# A nanobody interface on an actinomycete polyketide cyclase / dehydrase

The surface this nanobody covers combines a stretch of β-strands, neighbouring loops and a helical segment, with aromatic, aliphatic and charged side chains among them. It belongs to a polyketide cyclase / dehydrase and lipid transport protein from Actinomycetes, and the sequence used may be a single domain. All structures and binding outcomes here are computed predictions rather than measurements.

Target sequence: MTDQPVQAEILDLGDDRILSAQIEIDAPAEVIFDILIQPRRHAEIDASQSVQYVIEGPERLGSGDAFKVRMKVGVSYWVTNKVLEFEPNRRITWAHLLGNQWTYELTPLSPDRTLVRETNNLRKAGWKASLSPVARKHEAVRRSIAKSLVRLKKLAESEAAG

Starting nanobody (VHH): QVQLQESGGGLVQAGGSLRLSCAASRSKYIIFFMNWYRQPPGMQRELVATITIIDMTAYADSVKGRFTISRDRARNTVYLQMNSLKPEDTGVYYCNAIGSGEDDLDDDDYWGQGTQVTVSS

Modelled complex:
Amino acid sequence: MTDQPVQAEILDLGDDRILSAQIEIDAPAEVIFDILIQPRRHAEIDASQSVQYVIEGPERLGSGDAFKVRMKVGVSYWVTNKVLEFEPNRRITWAHLLGNQWTYELTPLSPDRTLVRETNNLRKAGWKASLSPVARKHEAVRRSIAKSLVRLKKLAESEAAG
Amino acid sequence: QVQLQESGGGLVQAGGSLRLSCAASRSKYIIFFMNWYRQPPGMQRELVATITIIDMTAYADSVKGRFTISRDRARNTVYLQMNSLKPEDTGVYYCNAIGSGEDDLDDDDYWGQGTQVTVSS
Repeated sequence: MTDQPVQAEILDLGDDRILSAQIEIDAPAEVIFDILIQPRRHAEIDASQSVQYVIEGPERLGSGDAFKVRMKVGVSYWVTNKVLEFEPNRRITWAHLLGNQWTYELTPLSPDRTLVRETNNLRKAGWKASLSPVARKHEAVRRSIAKSLVRLKKLAESEAAG
Repeated sequence: QVQLQESGGGLVQAGGSLRLSCAASRSKYIIFFMNWYRQPPGMQRELVATITIIDMTAYADSVKGRFTISRDRARNTVYLQMNSLKPEDTGVYYCNAIGSGEDDLDDDDYWGQGTQVTVSS
């Protein structure tokens, strides 16, 4: 649940298979990116509350890395995510076996201000797209992405002020 | 590792029904997907139905409405209920599982040996 007046901008990209929101964060891109590349910090920003903890993976992600996460969505299970794109301080994408891709894209607006876009992309999942809860609950997922971005903003701005 | 055993295949007349079972060995692995594939005579293996660890399902268009995939978690078994069978449903049906152990960073495929389904006209 987001705190009151701060909200992320939900984006309409004309394709229900691409769910996205963005927010401006008053922090340098490197502060924000450092949070995102630490899998053990994802639970701090995950608005869905499905991410429990990291079972295995590096402290900080790099190109081609994998990390395994305990999940709970009614049932408890684990998934392995693999990093598909890695551009330091600019972009990171990972995916798991359902094929949807999760991307954070950072655009520096100034040394202390960054536009952050979070996207869940089902376009390359093919027929597996229908298996993802993401594909069946577009509005809820857009709101969850937006809420997660607000949490990231608060966390990153606190660390930048530090 | 996971071992899969299919059963329930056979010969049936068009319009009939069969229920396939795929029992997975218990292990320290979690199975994320259980899939049914089929290989019609002289054709490539094709995906028929799938069920995820959280009970999301998907079906090939050719079987939608006629086939139902389900699971019994206690028996670690997945079923394919096939109704209104047609001659074109003839083929070898394979169970496929995708999963991993807690310590593995990679997911692995596991395949059964297949069970023959023959639908006569």

Residues are numbered sequentially along each chain, not by an antibody scheme. Each round makes one substitution in the current lead, the best design so far, and is compared with it.

## CDR2 and CDR3 contacts

Round 1 makes p.Thr52Ser in CDR2, and the predicted effect is negative. Thr52 rests against the target's Leu131, whereas the serine variant cannot be placed on the target with confidence. Serine keeps the hydroxyl and drops a methyl group, but without a reliable model the cause stays open.

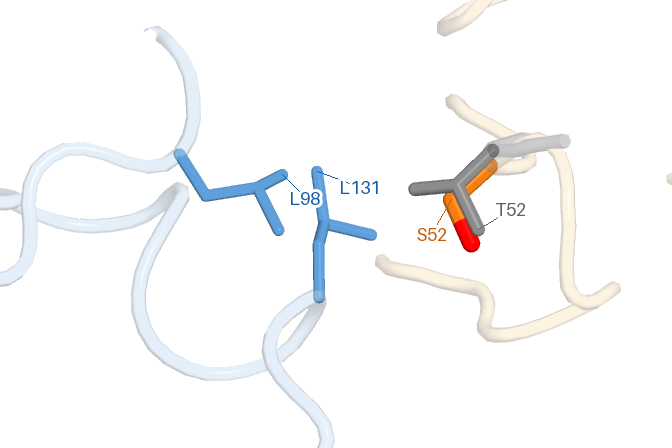
The p.Thr52Ser substitution beside target Leu98 and Leu131, with the old side chain gray, the new one orange and target residues blue. The close-ups each come from a single predicted structure, whose polar contacts are dashed; the description keeps to bonds found in a majority of the models.

In round 2, p.Leu105Ile in CDR3 is predicted to destabilize the complex. Leu105 lies against Glu56, Ala66 and Phe67 of the target, and no dependable binding mode emerges with isoleucine. The two are similarly hydrophobic, so branching closer to the backbone may be the difficulty.

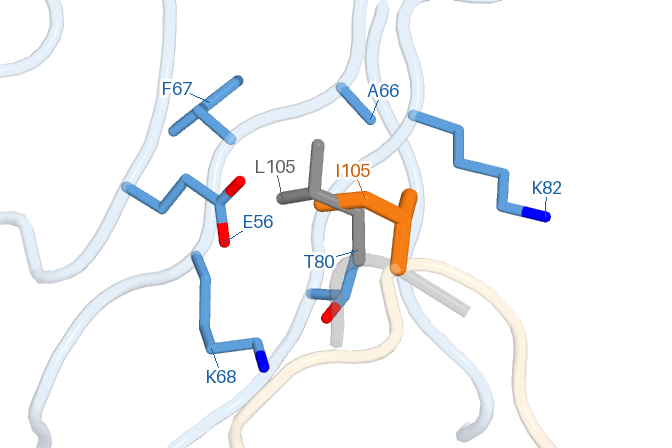
Close-up of p.Leu105Ile with target Glu56, Ala66, Phe67, Lys68, Thr80 and Lys82.

The CDR3 substitution p.Asp107Asn, in round 3, is inferior by the score. Asp107 touches the target's Leu97, and the variant's placement is uncertain. Asparagine keeps the shape while removing the charge, yet Asp107 has no salt bridge to the target, so its contacts do not explain the loss.

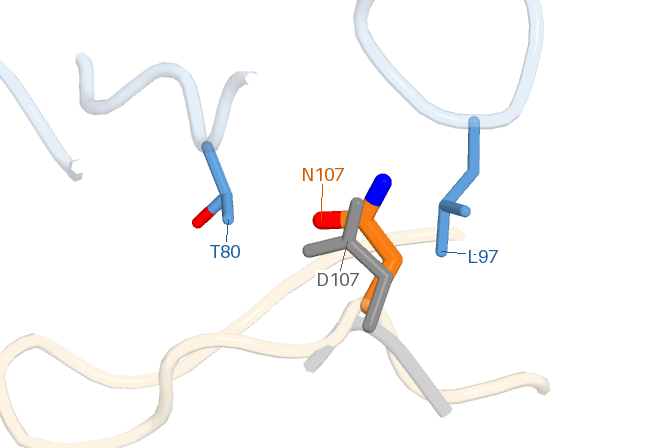
Close-up of p.Asp107Asn with target Thr80 and Leu97.

Round 4 brings p.Ile53Asp to CDR2, with a negative predicted effect. Ile53 leans on the target's Tyr77, and with aspartate the prediction again fails to settle on an arrangement. A carboxylate is plausibly a poor replacement for hydrocarbon next to an aromatic ring. The starting design remains the current lead.

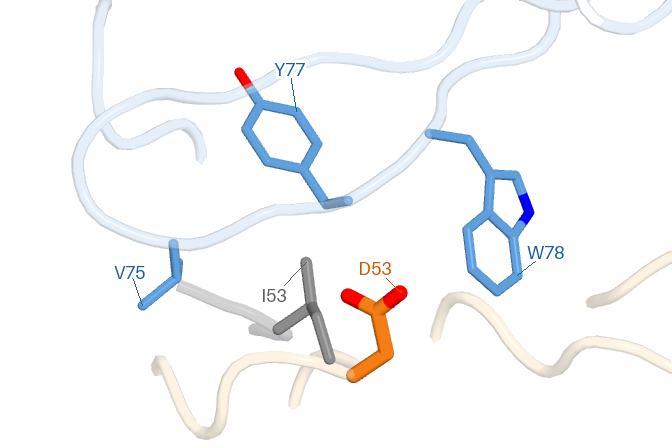
Close-up of p.Ile53Asp with target Val75, Tyr77 and Trp78.

## CDR1 and CDR2 around the target's Tyr77

In round 5, p.Ile30Gln in CDR1 is predicted to stabilize the complex by a large margin and enters the current lead. Like isoleucine, Gln30 sits against the target's Tyr77 and Trp78, but it also hydrogen-bonds to the Trp78 backbone. The gain probably comes from supplying this strand with a polar partner while preserving the packing. Elsewhere, binder Leu105 reaches target Thr80, while binder Thr50 and Ala58 lose contact with target Trp127.

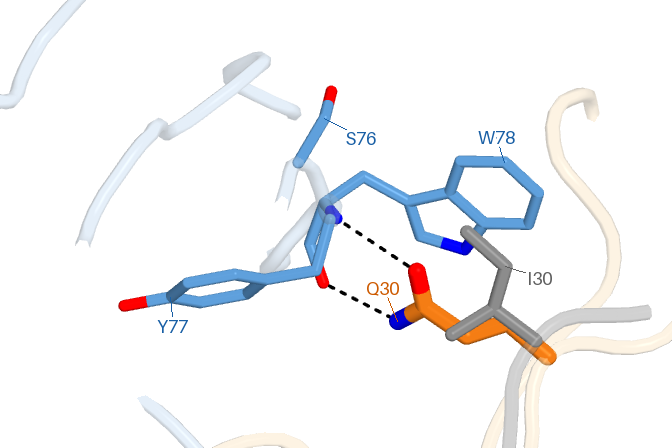
Close-up of p.Ile30Gln with target Ser76, Tyr77 and Trp78.

Round 6 introduces p.Ile54Phe in CDR2, which is superior by the score and is carried forward alongside Gln30. Both side chains meet the target's Tyr77 and Pro133, but a broad, flat ring may cover them better, since aromatics pair well with tyrosine and proline. Binder Thr50 regains target Trp127, and binder Ile53 comes away from Tyr77.

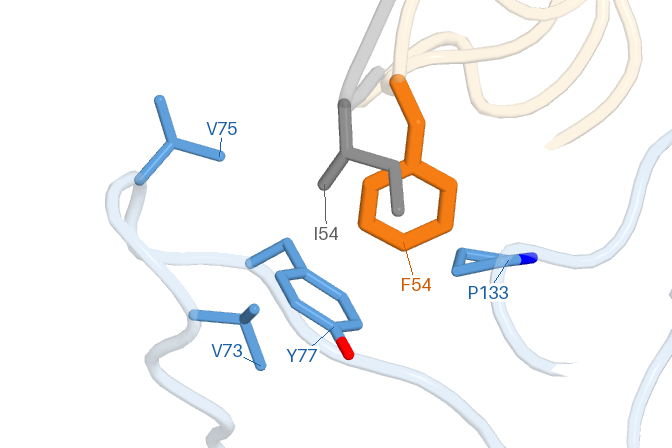
Close-up of p.Ile54Phe with target Val73, Val75, Tyr77 and Pro133.

At the same position, round 7 makes p.Phe54Ala, and the predicted effect is negative. Alanine gives up the target's Tyr77 and Pro133 and only grazes Val75. Binder Ile53 returns to Tyr77, apparently without making up the difference. Phenylalanine outranks both isoleucine and alanine, suggesting that this site rewards a large nonpolar surface.

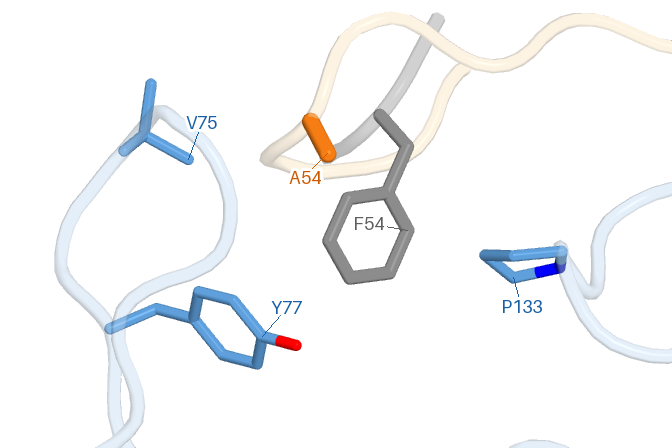
Close-up of p.Phe54Ala with target Val75, Tyr77 and Pro133.

Round 8, p.Phe33Pro in CDR1, is predicted to destabilize the complex severely. Phe33 nestles among the target's Leu97, Leu98, Lys128 and Leu131, and the proline variant yields no trustworthy model. Proline removes the aromatic ring and also restricts the backbone, and either change could be responsible.

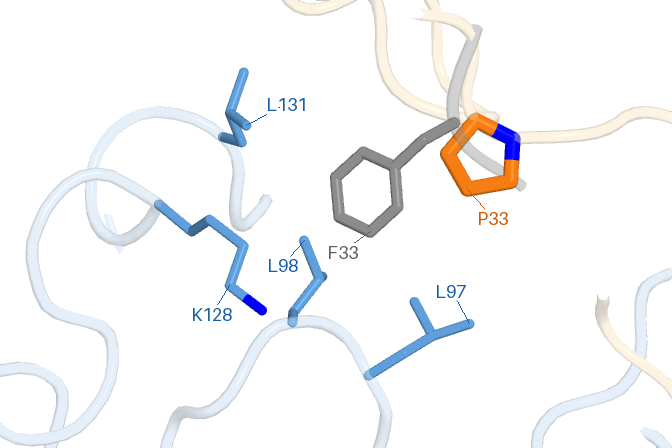
The p.Phe33Pro variant laid onto the earlier design's pose, with target Leu97, Leu98, Lys128 and Leu131.

Next door, p.Phe32Tyr in round 9 is inferior by the score. Tyrosine touches the same target residues as phenylalanine, namely Tyr77, Val79, Leu97 and Leu98, so the contacts alone give no explanation. One possibility is that its hydroxyl finds no partner in these largely nonpolar surroundings. The current lead keeps Phe32 and Phe33.

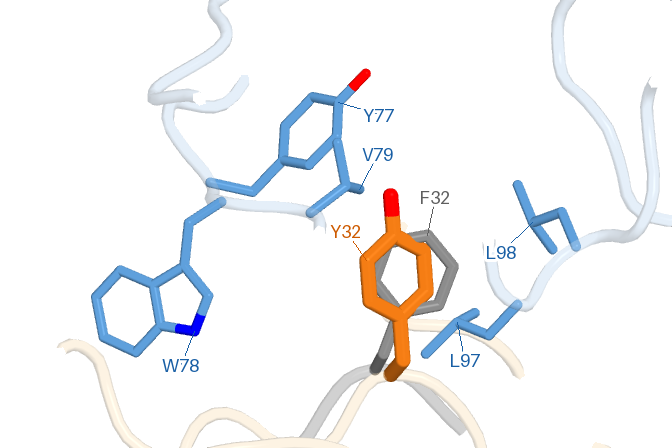
Close-up of p.Phe32Tyr with target Tyr77, Trp78, Val79, Leu97 and Leu98.

## CDR3 and the rim of the interface

Round 10 places p.Ser100Lys in CDR3, and the predicted effect is strongly negative. Ser100 hydrogen-bonds to the target's Lys68 and Trp78, and its backbone also bonds to Trp78. Lysine merely lies against Trp78, and the nanobody shifts: Gly101 loses its backbone bond to target Lys68, Phe32 leaves target Leu98, and Phe33 leaves target Leu97. A long side chain probably cannot fit this polar site, and a positive charge near Lys68 may add to the cost.

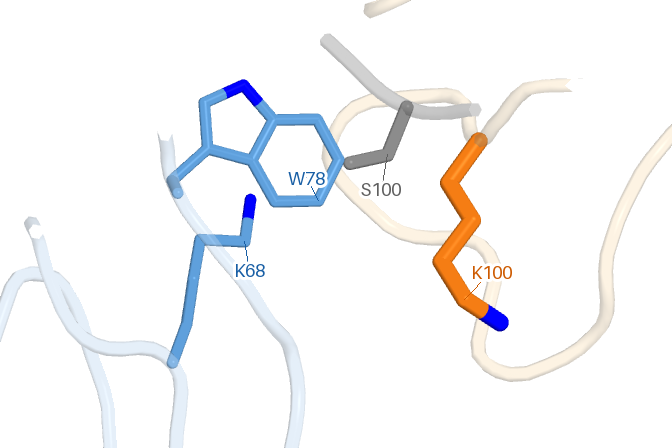
Close-up of p.Ser100Lys with target Lys68 and Trp78.

In round 11, p.Asp107Pro is far inferior by the score. Proline retains the contact with the target's Leu97, but other parts of CDR3 loosen. Ser100 loses its bond to target Lys68 and its backbone bond to target Trp78, while Leu105 leaves target Phe67. Since asparagine also fares worse here, aspartate may help organize the loop, with proline imposing a further backbone constraint.

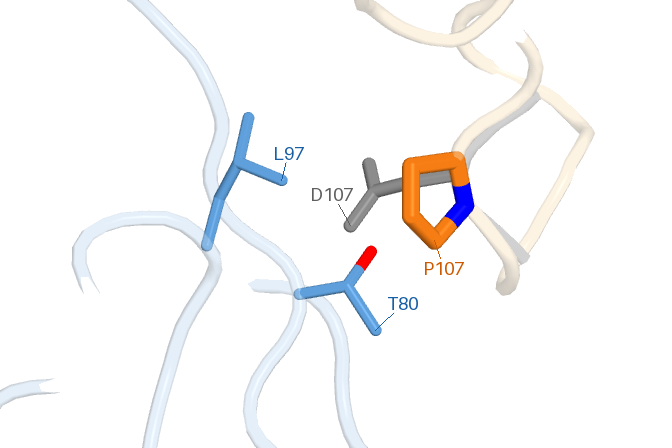
Close-up of p.Asp107Pro with target Thr80 and Leu97.

Round 12 makes p.Met56Gln in CDR2, which is predicted to destabilize the complex. Methionine spans the target's Leu131 and Arg136, whereas glutamine keeps only Leu131. Binder Glu102 also loses a backbone hydrogen bond to target Lys68. Glutamine is similar in length but forms no new bond here, so methionine's flexible, nonpolar chain seems the better match.

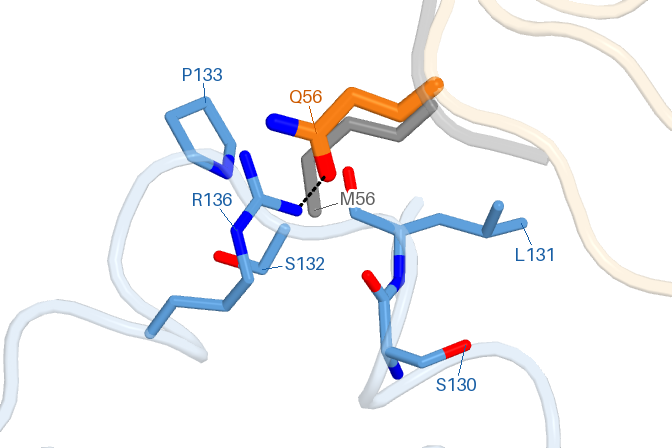
Close-up of p.Met56Gln with target Ser130, Leu131, Ser132, Pro133 and Arg136.

The CDR3 charge reversal p.Asp104Lys, in round 13, has an essentially neutral predicted effect and is not adopted. Either residue hydrogen-bonds to the target's Lys68 through its own backbone. That likely explains the tolerance, because a main-chain contact can survive a very different side chain.

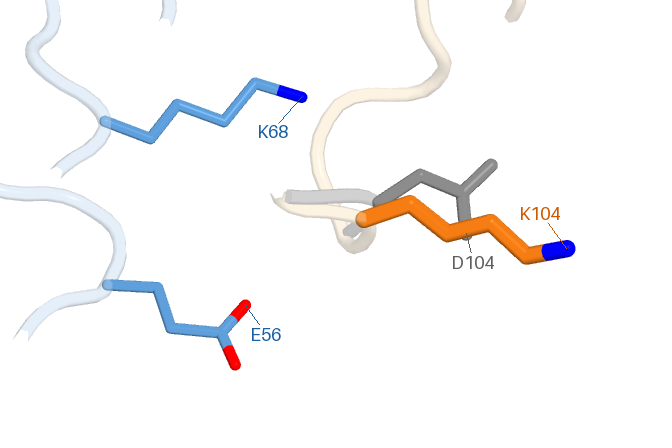
Close-up of p.Asp104Lys with target Glu56 and Lys68.

Round 14, p.Lys28Arg in CDR1, is about level by the score. Lysine and arginine both only brush the target's Trp78, so exchanging one long cation for another has little to act on. The current lead still differs from the start only by Gln30 and Phe54.

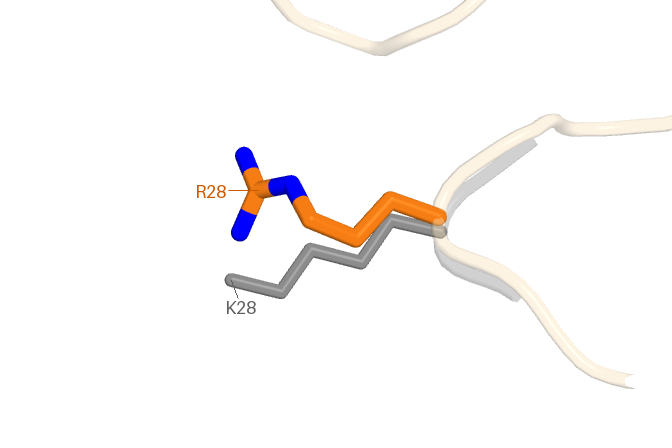
Close-up of p.Lys28Arg, with no target residue near enough to be drawn.

## The target's Leu131 and the Trp78 strand

Round 15 applies p.Thr52Ser to a design that now contains Gln30 and Phe54. It is predicted to stabilize the complex and joins the current lead. Serine keeps threonine's contact with the target's Leu131 and adds a hydrogen bond to that residue's backbone, although binder Phe32 loses target Leu98. The same substitution is unfavorable in round 1, so its value depends on context. Perhaps the intervening changes position CDR2 so that the smaller residue can use its hydroxyl, though neither is tested separately for this role.

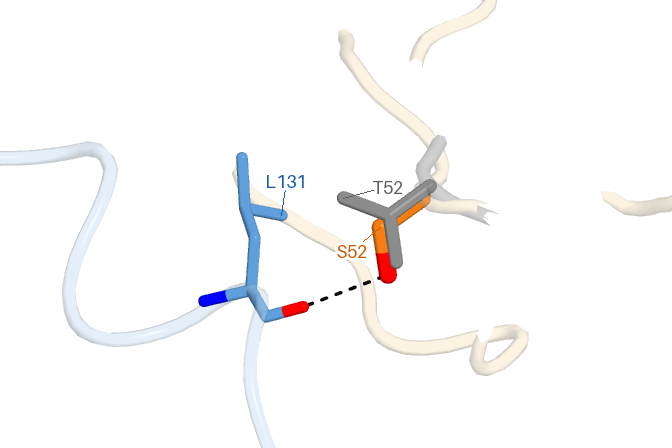
Close-up of p.Thr52Ser with target Leu131.

In round 16, p.Ser100Leu has a strongly negative predicted effect. Leucine trades serine's hydrogen bonds to the target's Lys68 and Trp78 for packing against Trp78 and Leu97. Binder Phe33 and Ile98 gain target Trp127, and binder Asp107 forms a salt bridge with target Lys128. However, binder Leu47 and Ala58 lose Trp127, and Ala58 also loses target Leu131. Because uncharged leucine and charged lysine both fare badly, added bulk and lost hydrogen bonds are a likelier shared cause than charge.

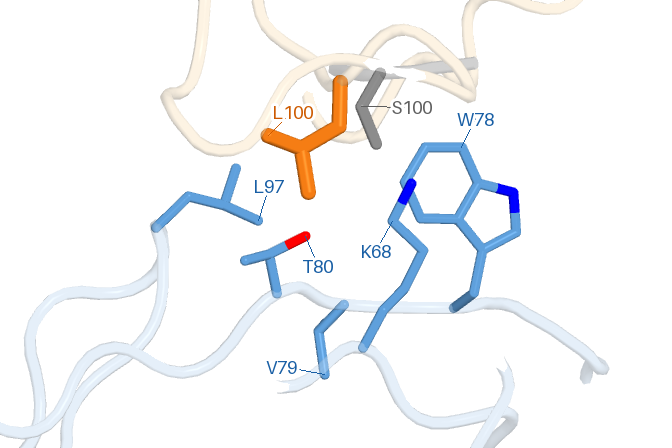
Close-up of p.Ser100Leu with target Lys68, Trp78, Val79, Thr80 and Leu97.

Round 17 makes p.Phe32Leu in CDR1, which is predicted to destabilize the complex greatly. Phenylalanine bridges the target's Tyr77, Val79 and Leu97, while leucine reaches only Leu97. Taken with the tyrosine result, this suggests that the site needs both the reach of a ring and a nonpolar tip.

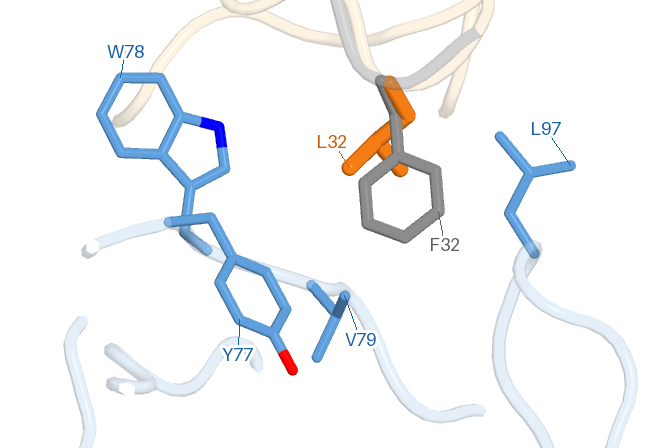
Close-up of p.Phe32Leu with target Tyr77, Trp78, Val79 and Leu97.

## The assembled interface

The best design overall is the one from round 15, carrying p.Ile30Gln, p.Thr52Ser and p.Ile54Phe. It is far superior to the start by the score, and its interface is predicted with confidence.

Final nanobody: QVQLQESGGGLVQAGGSLRLSCAASRSKYQIFFMNWYRQPPGMQRELVATISIFDMTAYADSVKGRFTISRDRARNTVYLQMNSLKPEDTGVYYCNAIGSGEDDLDDDDYWGQGTQVTVSS

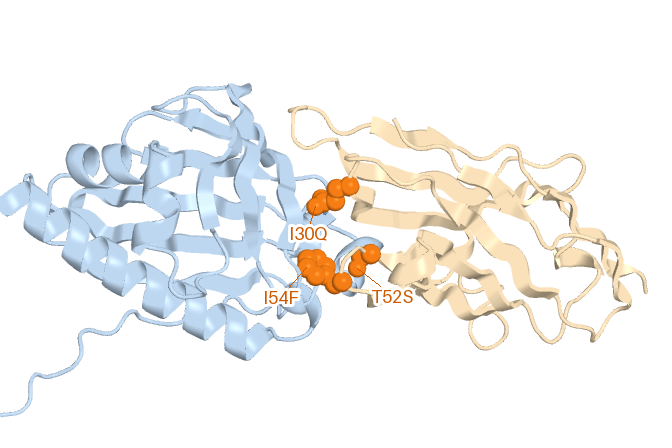
The whole final complex, with the target pale blue, the binder pale orange and side chains that differ from the start as orange spheres.

## What this target wants from a binder

The predictions favor nonpolar coverage combined with well-placed hydrogen bonds. Binder Phe32 covers target Tyr77, Val79 and Leu97, binder Phe33 meets the leucines at target positions 97, 98 and 131, and binder Phe54 lies against target Tyr77 and Pro133. Methionine is preferred to glutamine at binder position 56, beside target Leu131 and Arg136.

Among polar residues, the models favor binder Gln30 bonding to the target's Trp78 backbone and a small serine at binder position 100 linking target Lys68 and Trp78. Ser52, bonded to the target's Leu131 backbone, is favored in the design that already has Gln30 and Phe54.

In CDR3, Leu105 and Asp107 outrank the alternatives tried. The modelled salt bridges from binder Glu102 to target Arg70 and from binder Asp106 to target Lys82 remain untested by substitution, as does the packing of binder Leu47, Thr50 and Ala58 against target Trp127. Binder positions 28 and 104 tolerate the changes tried.

The predictions argue most strongly against bulk at binder position 100, proline at 33 or 107, and leucine at 32. They also disfavor tyrosine at 32, alanine at 54 and, in the starting design, aspartate at 53.